# Design review: an antibody Fv against a Convivina XRE family regulator

The target is a DNA-binding XRE family transcriptional regulator from Convivina.

Target sequence: MTFGSVKDDLRFQAVVVNDGRIEERDQRIYDNFREASNRVRVLTERTGKVWAFTTIKPNQYVNKFKQAREATGLSQEELALKSGVNLKAIRSLEVGKGNAGSYVLSRLSQWLNTPVDVMKGWN

Starting Fv, numbered sequentially along each chain: VH: EVQLVQSGAEVKKPGSSVKVSCKASGGTFSLYYISWVRQAPGQGLEWMGVIFPDSDIPNYAQKFQGRVTITADESTSTAYMELSSLRSEDTAVYYCARGSMTPKPALYDYWGQGTLVTVSS VL: NFMLTQPHSVSESPGKTVTISCTRSSGNIGGSYVQWYQQRPGSAPTTVIYEDKRRPSGVPDRFSGSIDSSSNSASLTISGLKTEDEADYYCQSSDRSGIDWVFGGGTKLTVL

Modelled complex:
Amino acid sequence: MTFGSVKDDLRFQAVVVNDGRIEERDQRIYDNFREASNRVRVLTERTGKVWAFTTIKPNQYVNKFKQAREATGLSQEELALKSGVNLKAIRSLEVGKGNAGSYVLSRLSQWLNTPVDVMKGWN
Amino acid sequence: EVQLVQSGAEVKKPGSSVKVSCKASGGTFSLYYISWVRQAPGQGLEWMGVIFPDSDIPNYAQKFQGRVTITADESTSTAYMELSSLRSEDTAVYYCARGSMTPKPALYDYWGQGTLVTVSS
Amino acid sequence: NFMLTQPHSVSESPGKTVTISCTRSSGNIGGSYVQWYQQRPGSAPTTVIYEDKRRPSGVPDRFSGSIDSSSNSASLTISGLKTEDEADYYCQSSDRSGIDWVFGGGTKLTVL
């Protein structure tokens, strides 16, 4: 049983569930039910798969932008300086808040050692 | 054809605890969440808390924090609400209600038949 | 925390239209979903509106929901009133996270 502390850390993430198992996770993370519900609706319509949202804590989330940066050994600050991408934008991407446009992805591609087309699939 | 079937009525003494069950039957494999709501005689609806069975994460109304425990057993599709340190003002009908975590038509929500808990000396 | 305030009772004749208000005391009404429940005496509540204005399957289209940001309120409108609509109606919303629910105090609808 958890008193009080769960609410402040609680997040929502869109997932595909098959036979009671999560098979796919969306990169976006929400701190409110309404935005998560809207995302689930959009993804379900777009992909034809049945999306749902689940509740998670931040440490249960594996972000591919974060993984790619950590694989290079660059800090968020170093990546921001080298790529010219705003530090706040990098931090938002790595916690699943917001998505990167083509301009941001082109800037990050060299420093994350990842093609733009691959990173588009992380959005 | 989704049904939420709750355990039967109970009579309890002040200071004791009650545990009400809510079994979901029928329906789909879609994810859902279970809320517990009570209604004292002649009064309105009062939310007590929620559980998300897929992650086993509960959240409680501040009024009941420390007295309520909400759990779920996903393998049996059953949720439980336990209220401790019962007082006479806890006399109420206790409902479980299910919401959908998907955008499909079953988004809202099935209510159990209610469980009367009477707390009297 | 916030409160949802509903009129205690409303009444109207069969065939007419009634609107039940639900005013939020703090925070933006449009920042969280509003649900509406119908409860007949001796029965469990049932959902008549979810996500502000969506109707569950089987709920007639004479039930509608709306949001008014300027008055920070939600409304349930029932047109073509029938005697079977006589019931208690509760609005429900949540904090910004969506997981702390609050019910309005309820409105008794009498169909005269």

All structures and binding changes here are computational predictions, unconfirmed by measurement.

## 1. VH Leu107→Asp and VL Gly30→Phe

Think of VH Leu107→Asp with VL Gly30→Phe as neutral for predicted binding. In the starting design, which is the first template, VH Leu107 has no steady contact and the VL Gly30 backbone hydrogen-bonds to target Arg34. The candidate cannot be placed reliably on the target, so contacts do not explain the tie. The template stays.

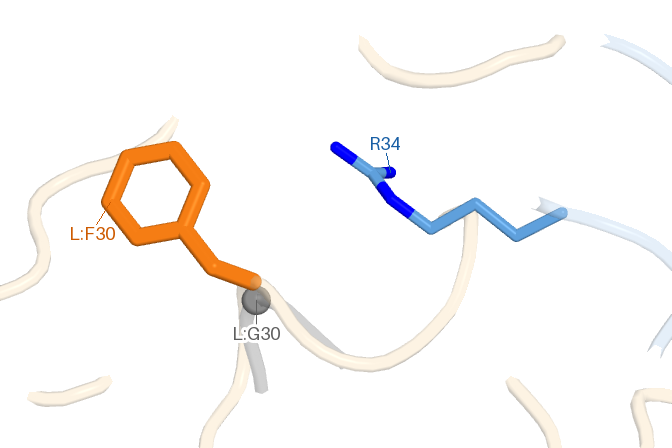
VL Gly30→Phe beside target Arg34, with the old side chain gray, the new one orange and the target blue. Only one of the repeated predictions is pictured each time, with dashes for its possible hydrogen bonds; only those that persist from model to model count as bonds in the text.

## 2. VH Met101→Leu and VL Asp52→Tyr

VH Met101→Leu with VL Asp52→Tyr probably makes no difference to modelled binding. In CDR-H3, leucine keeps methionine's backbone hydrogen bond and packing with target Phe53, while trading target Thr54 for Phe33. VL residue 52 only grazes target Arg34 in either form. Neither mutation is kept.

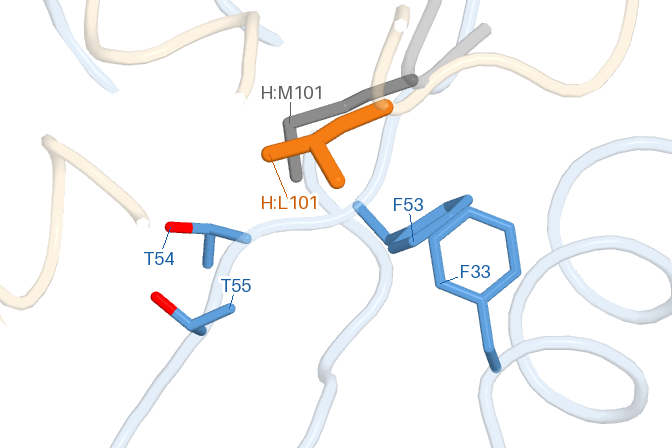
VH Met101→Leu among target Phe33, Phe53, Thr54 and Thr55.

## 3. VH Met101→His and VL Gly30→Asp

If VH Met101→His and VL Gly30→Asp are made, predicted binding is likely to be comparable. Histidine also preserves the backbone bond and packing with target Phe53, suggesting that this position depends more on its main chain than on a particular side chain. VL Asp30 loses glycine's bond to target Arg34, while VH gains packing elsewhere against target Lys7, Phe33 and Thr55. The template is unchanged.

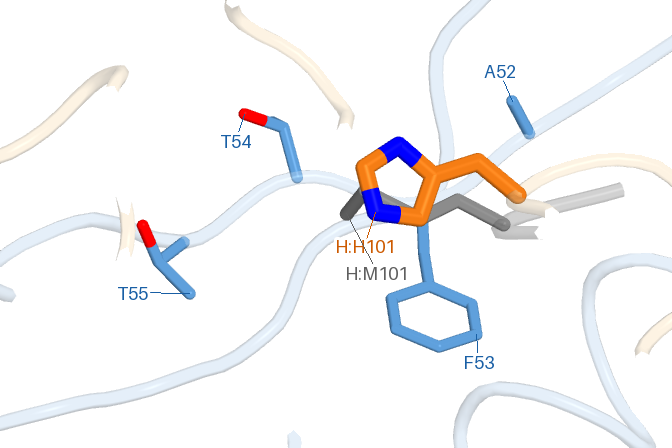
VH Met101→His alongside target Ala52, Phe53, Thr54 and Thr55.

## 4. VH Leu31→Ile and VH Pro103→Ala

VH Leu31→Ile with VH Pro103→Ala is expected to improve binding greatly. Alanine retains proline's packing against Val40 and Thr44 on the target helix and adds a backbone hydrogen bond to Trp51 on a target strand. Proline has no amide hydrogen and restricts the backbone, so replacing it plausibly lets CDR-H3 pair further along that strand.

In CDR-H1, residue 31 shifts from target Val17 to Phe53 and Thr54, while VH Phe29 picks up target Val17 and Gly20. Either mutation could contribute, and both enter the new template.

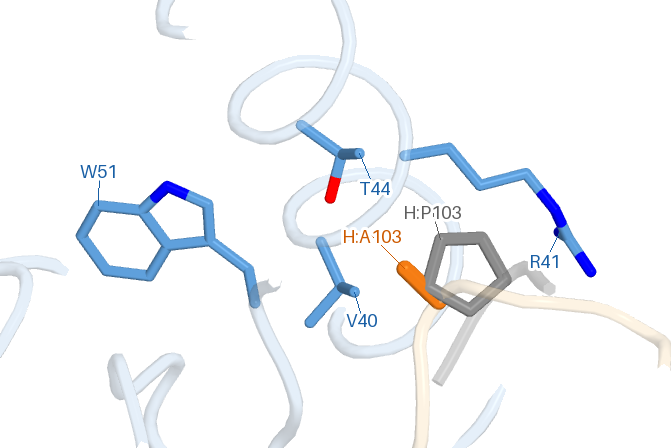
VH Pro103→Ala near target Val40, Arg41, Thr44 and Trp51.

## 5. VH Ile57→Thr and VH Thr102→Ser

If VH Ile57→Thr and VH Thr102→Ser go ahead, the template is predicted to be outperformed as a binder. In CDR-H2, threonine still lies against target Val6 and Leu10 but gives up Lys57. VH Ser102 keeps the contact with target Ala52, and VH Asp54 gains a hydrogen bond to the target Thr55 backbone. The smaller side chains may let the loops settle closer to the strand. Both carry forward.

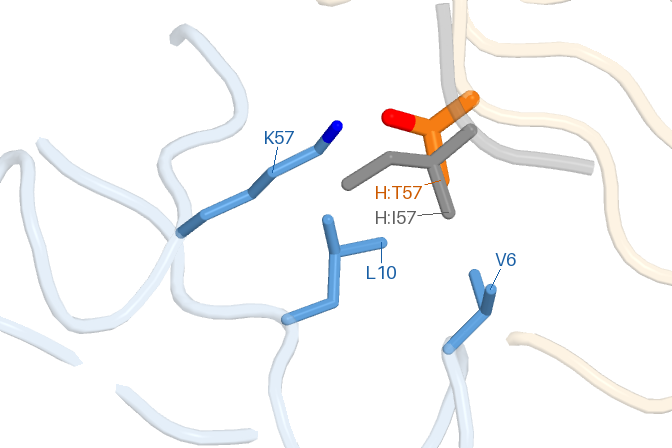
VH Ile57→Thr with target Val6, Leu10 and Lys57.

## 6. VH Asp54→Phe and VL Ser97→Pro

The likely effect of VH Asp54→Phe with VL Ser97→Pro is that computed binding gets weaker. Phenylalanine exchanges hydrogen bonds to target Thr54 and Thr55 for packing against Val17 and Ile22. In CDR-L3, proline meets target Phe12, Phe33 and Phe53 but lacks serine's backbone bond to Phe33. The added nonpolar contact apparently does not repay the lost hydrogen bonds, and the template stands.

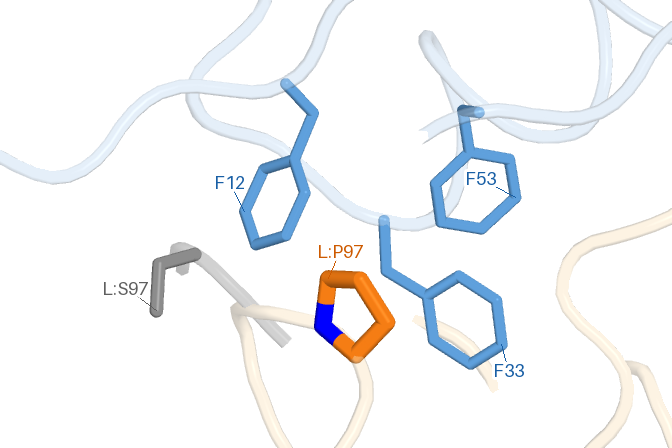
VL Ser97→Pro among target Phe12, Phe33 and Phe53, with the old binder laid onto the new pose.

## 7. VH Ser55→Met and VL Ile99→Lys

Think of VH Ser55→Met with VL Ile99→Lys as a large downgrade to predicted binding. Methionine loses serine's hydrogen bond to target Thr55 and finds no steady partner. VL Ile99 rests against target Lys7, Leu10 and Phe12, whereas lysine keeps only Leu10. A positive charge probably suits this nonpolar patch poorly, especially beside target Lys7, whose salt bridge to VL Asp95 disappears. The VL Ser97 backbone bond goes too. Both mutations are dropped.

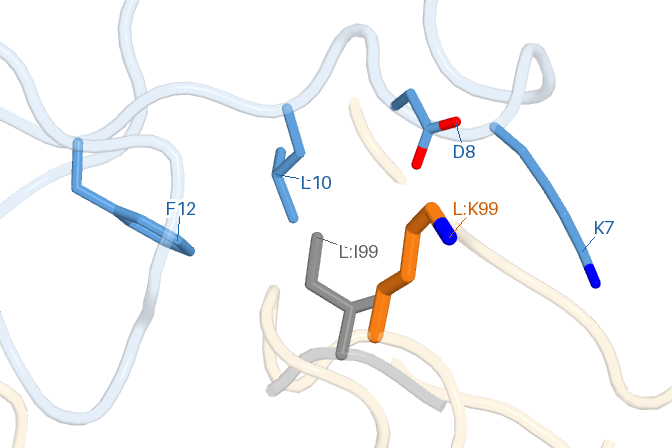
VL Ile99→Lys near target Lys7, Asp8, Leu10 and Phe12.

## 8. VL Ser32→Arg and VL Gly98→Ile

VL Ser32→Arg with VL Gly98→Ile probably impairs modelled binding severely. Neither position makes much contact before or after, but other residues suffer: VL Ser97 loses its bond to target Phe33, VH Tyr33 its packing there, and VL Ile99 its packing against target Phe12. Glycine may permit a CDR-L3 shape that isoleucine cannot adopt, though the arginine could also be responsible. The template stays.

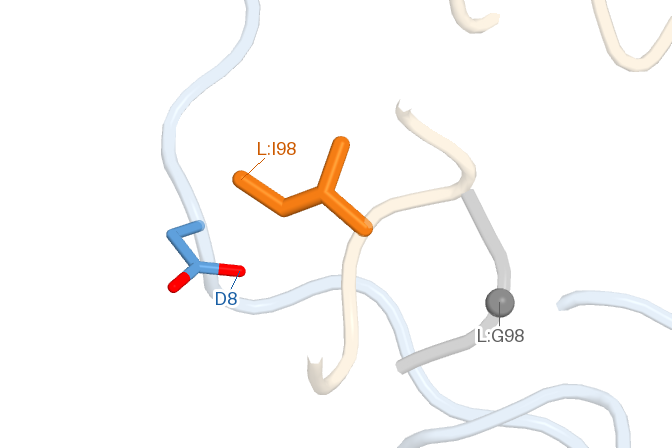
VL Gly98→Ile near target Asp8, with the old binder superimposed on the new pose.

## 9. VH Ser102→Gly and VL Glu51→Asp

If VH Ser102→Gly and VL Glu51→Asp are made, binding is predicted to be poorer. Glycine gives up the packing against target Ala52. In CDR-L2, Glu51 hydrogen-bonds to target Ser37 and forms a salt bridge with Arg41. Aspartate has the same charge but makes neither contact, presumably because it is one methylene shorter. Neither mutation carries forward.

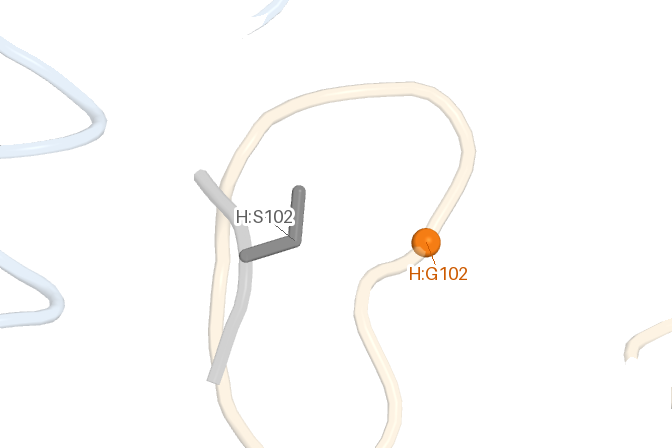
VH Ser102→Gly, with the old binder laid onto the new pose and no target residue close enough to draw.

## 10. VH Lys104→Arg and VH Ala106→Leu

VH Lys104→Arg with VH Ala106→Leu is expected to improve binding. Arginine loses lysine's contact with target Val50. Where alanine has no steady contact, however, leucine packs against target Ser37, Val40, Arg41 and Phe53, and its backbone hydrogen-bonds to Arg41. Neighboring VH Leu107 now reaches target Phe33 and Phe53. Filling the space between helix and strand is the likeliest explanation, although the leucine is not tested alone. This candidate becomes the template.

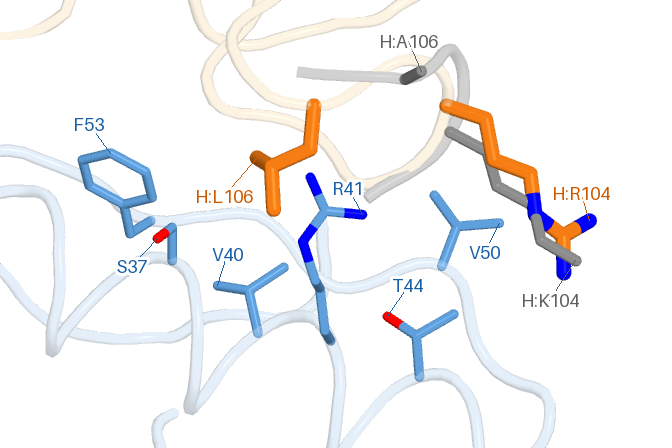
VH Ala106→Leu and VH Lys104→Arg with target Ser37, Val40, Arg41, Thr44, Val50 and Phe53.

## 11. VH Ser102→Thr and VH Leu107→Ala

If VH Ser102→Thr and VH Leu107→Ala go ahead, the template is predicted to be the better binder by far. Residue 102 only brushes the target either way, while alanine loses leucine's packing against target Phe33, Ser37 and Phe53. VH Leu106 also leaves target Ser37 and Val40, and VH Ala103 loses its bond to target Trp51. Replacing VH Leu107 is tolerated in candidate 1, so it may matter only once the loop engages this surface. The template is retained.

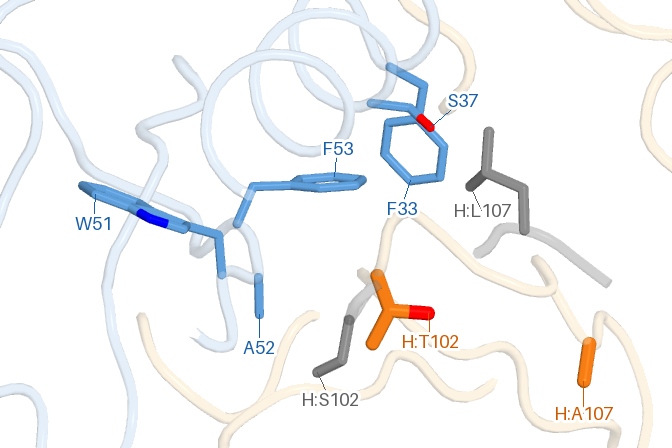
VH Ser102→Thr and VH Leu107→Ala with target Phe33, Ser37, Trp51, Ala52 and Phe53.

## 12. VH Met101→Leu and VL Ser97→Arg

The likely effect of VH Met101→Leu with VL Ser97→Arg is that predicted binding gets much weaker. In the template, these positions make backbone bonds to target Phe53 and Phe33, respectively. The candidate has no dependable pose to show what breaks. Suspicion falls on the arginine, since candidate 2 tolerates the same leucine, albeit on an earlier template. Both are set aside.

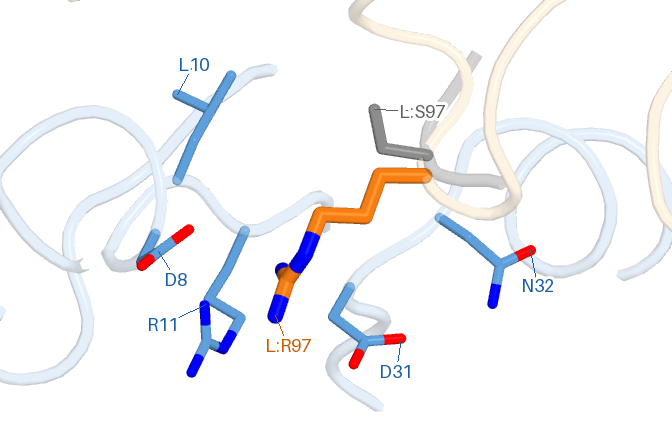
VL Ser97→Arg with target Asp8, Leu10, Arg11, Asp31 and Asn32.

## 13. VH Ala103→Arg and VL Gly98→Gln

Think of VH Ala103→Arg with VL Gly98→Gln as a major downgrade to computed binding. In the template, alanine sits against target Thr44 and bonds to the Trp51 backbone, while glycine skims target Phe33. Larger side chains may crowd either site, but the candidate's placement is too uncertain to tell. The template stands.

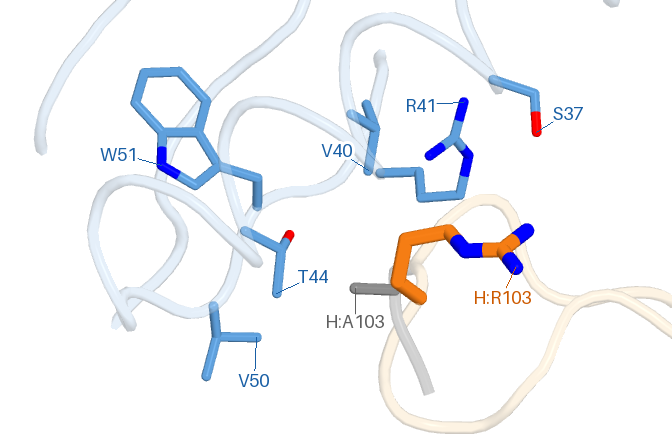
VH Ala103→Arg with target Ser37, Val40, Arg41, Thr44, Val50 and Trp51.

## 14. VH Leu106→Arg and VL Glu51→Asp

VH Leu106→Arg with VL Glu51→Asp probably impairs predicted binding sharply. Arginine keeps none of leucine's contacts, and aspartate again loses the salt bridge to target Arg41. The drop exceeds that of candidate 9, which shares the aspartate. This suggests an added cost for replacing nonpolar packing with a positive charge beside target Arg41, though the templates differ. Neither mutation is kept.

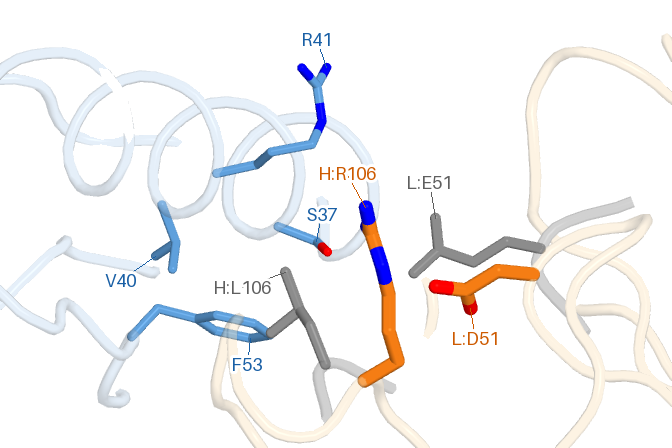
VH Leu106→Arg and VL Glu51→Asp with target Ser37, Val40, Arg41 and Phe53.

## The resulting design and what the target wants

Candidate 10 is the best overall and is predicted to bind far better than the starting design, with a confidently modelled interface. All its mutations are in VH: Leu31→Ile, Ile57→Thr, Thr102→Ser, Pro103→Ala, Lys104→Arg and Ala106→Leu.

Final Fv: VH: EVQLVQSGAEVKKPGSSVKVSCKASGGTFSIYYISWVRQAPGQGLEWMGVIFPDSDTPNYAQKFQGRVTITADESTSTAYMELSSLRSEDTAVYYCARGSMSARPLLYDYWGQGTLVTVSS VL: NFMLTQPHSVSESPGKTVTISCTRSSGNIGGSYVQWYQQRPGSAPTTVIYEDKRRPSGVPDRFSGSIDSSSNSASLTISGLKTEDEADYYCQSSDRSGIDWVFGGGTKLTVL

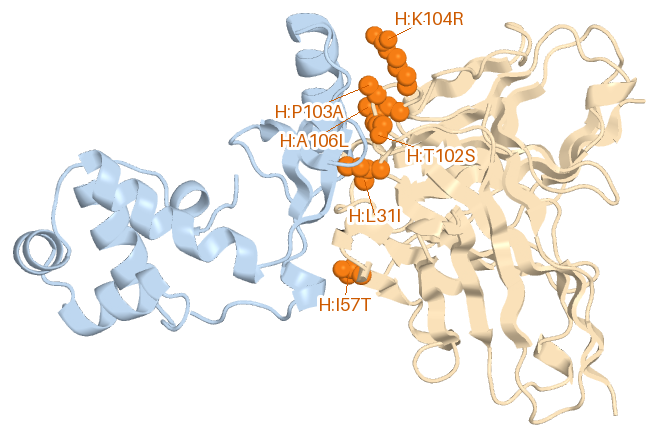
The final complex, with the target pale blue, the binder pale orange and side chains that differ from the start as orange spheres.

The predictions favor a CDR-H3 that pairs its backbone with the target strand, through VH residue 101 to target Phe53 and VH Ala103 to target Trp51. Methionine, leucine and histidine all serve at VH 101 in the starting design, while VH 103 appears to want a small residue other than proline. Leucines at VH 106 and 107 supply nonpolar packing across target Phe33, Ser37, Val40 and Phe53.

Around this core, the models favor short hydrogen-bonding side chains at VH Asp54 and Ser55 for target Thr54 and Thr55, and glutamate's reach at VL 51 for target Arg41. In CDR-L3, they favor Ser97 bonded to the target Phe33 backbone, glycine at 98, and nonpolar Ile99 against target Leu10 and Phe12.

They disfavor bulky replacements for those polar residues or VL Gly98, positive charge at VH 103, VH 106, VL 97 or VL 99, and shortening VL Glu51 or an engaged VH Leu107. Because every candidate pairs two mutations, each single-position preference remains an inference.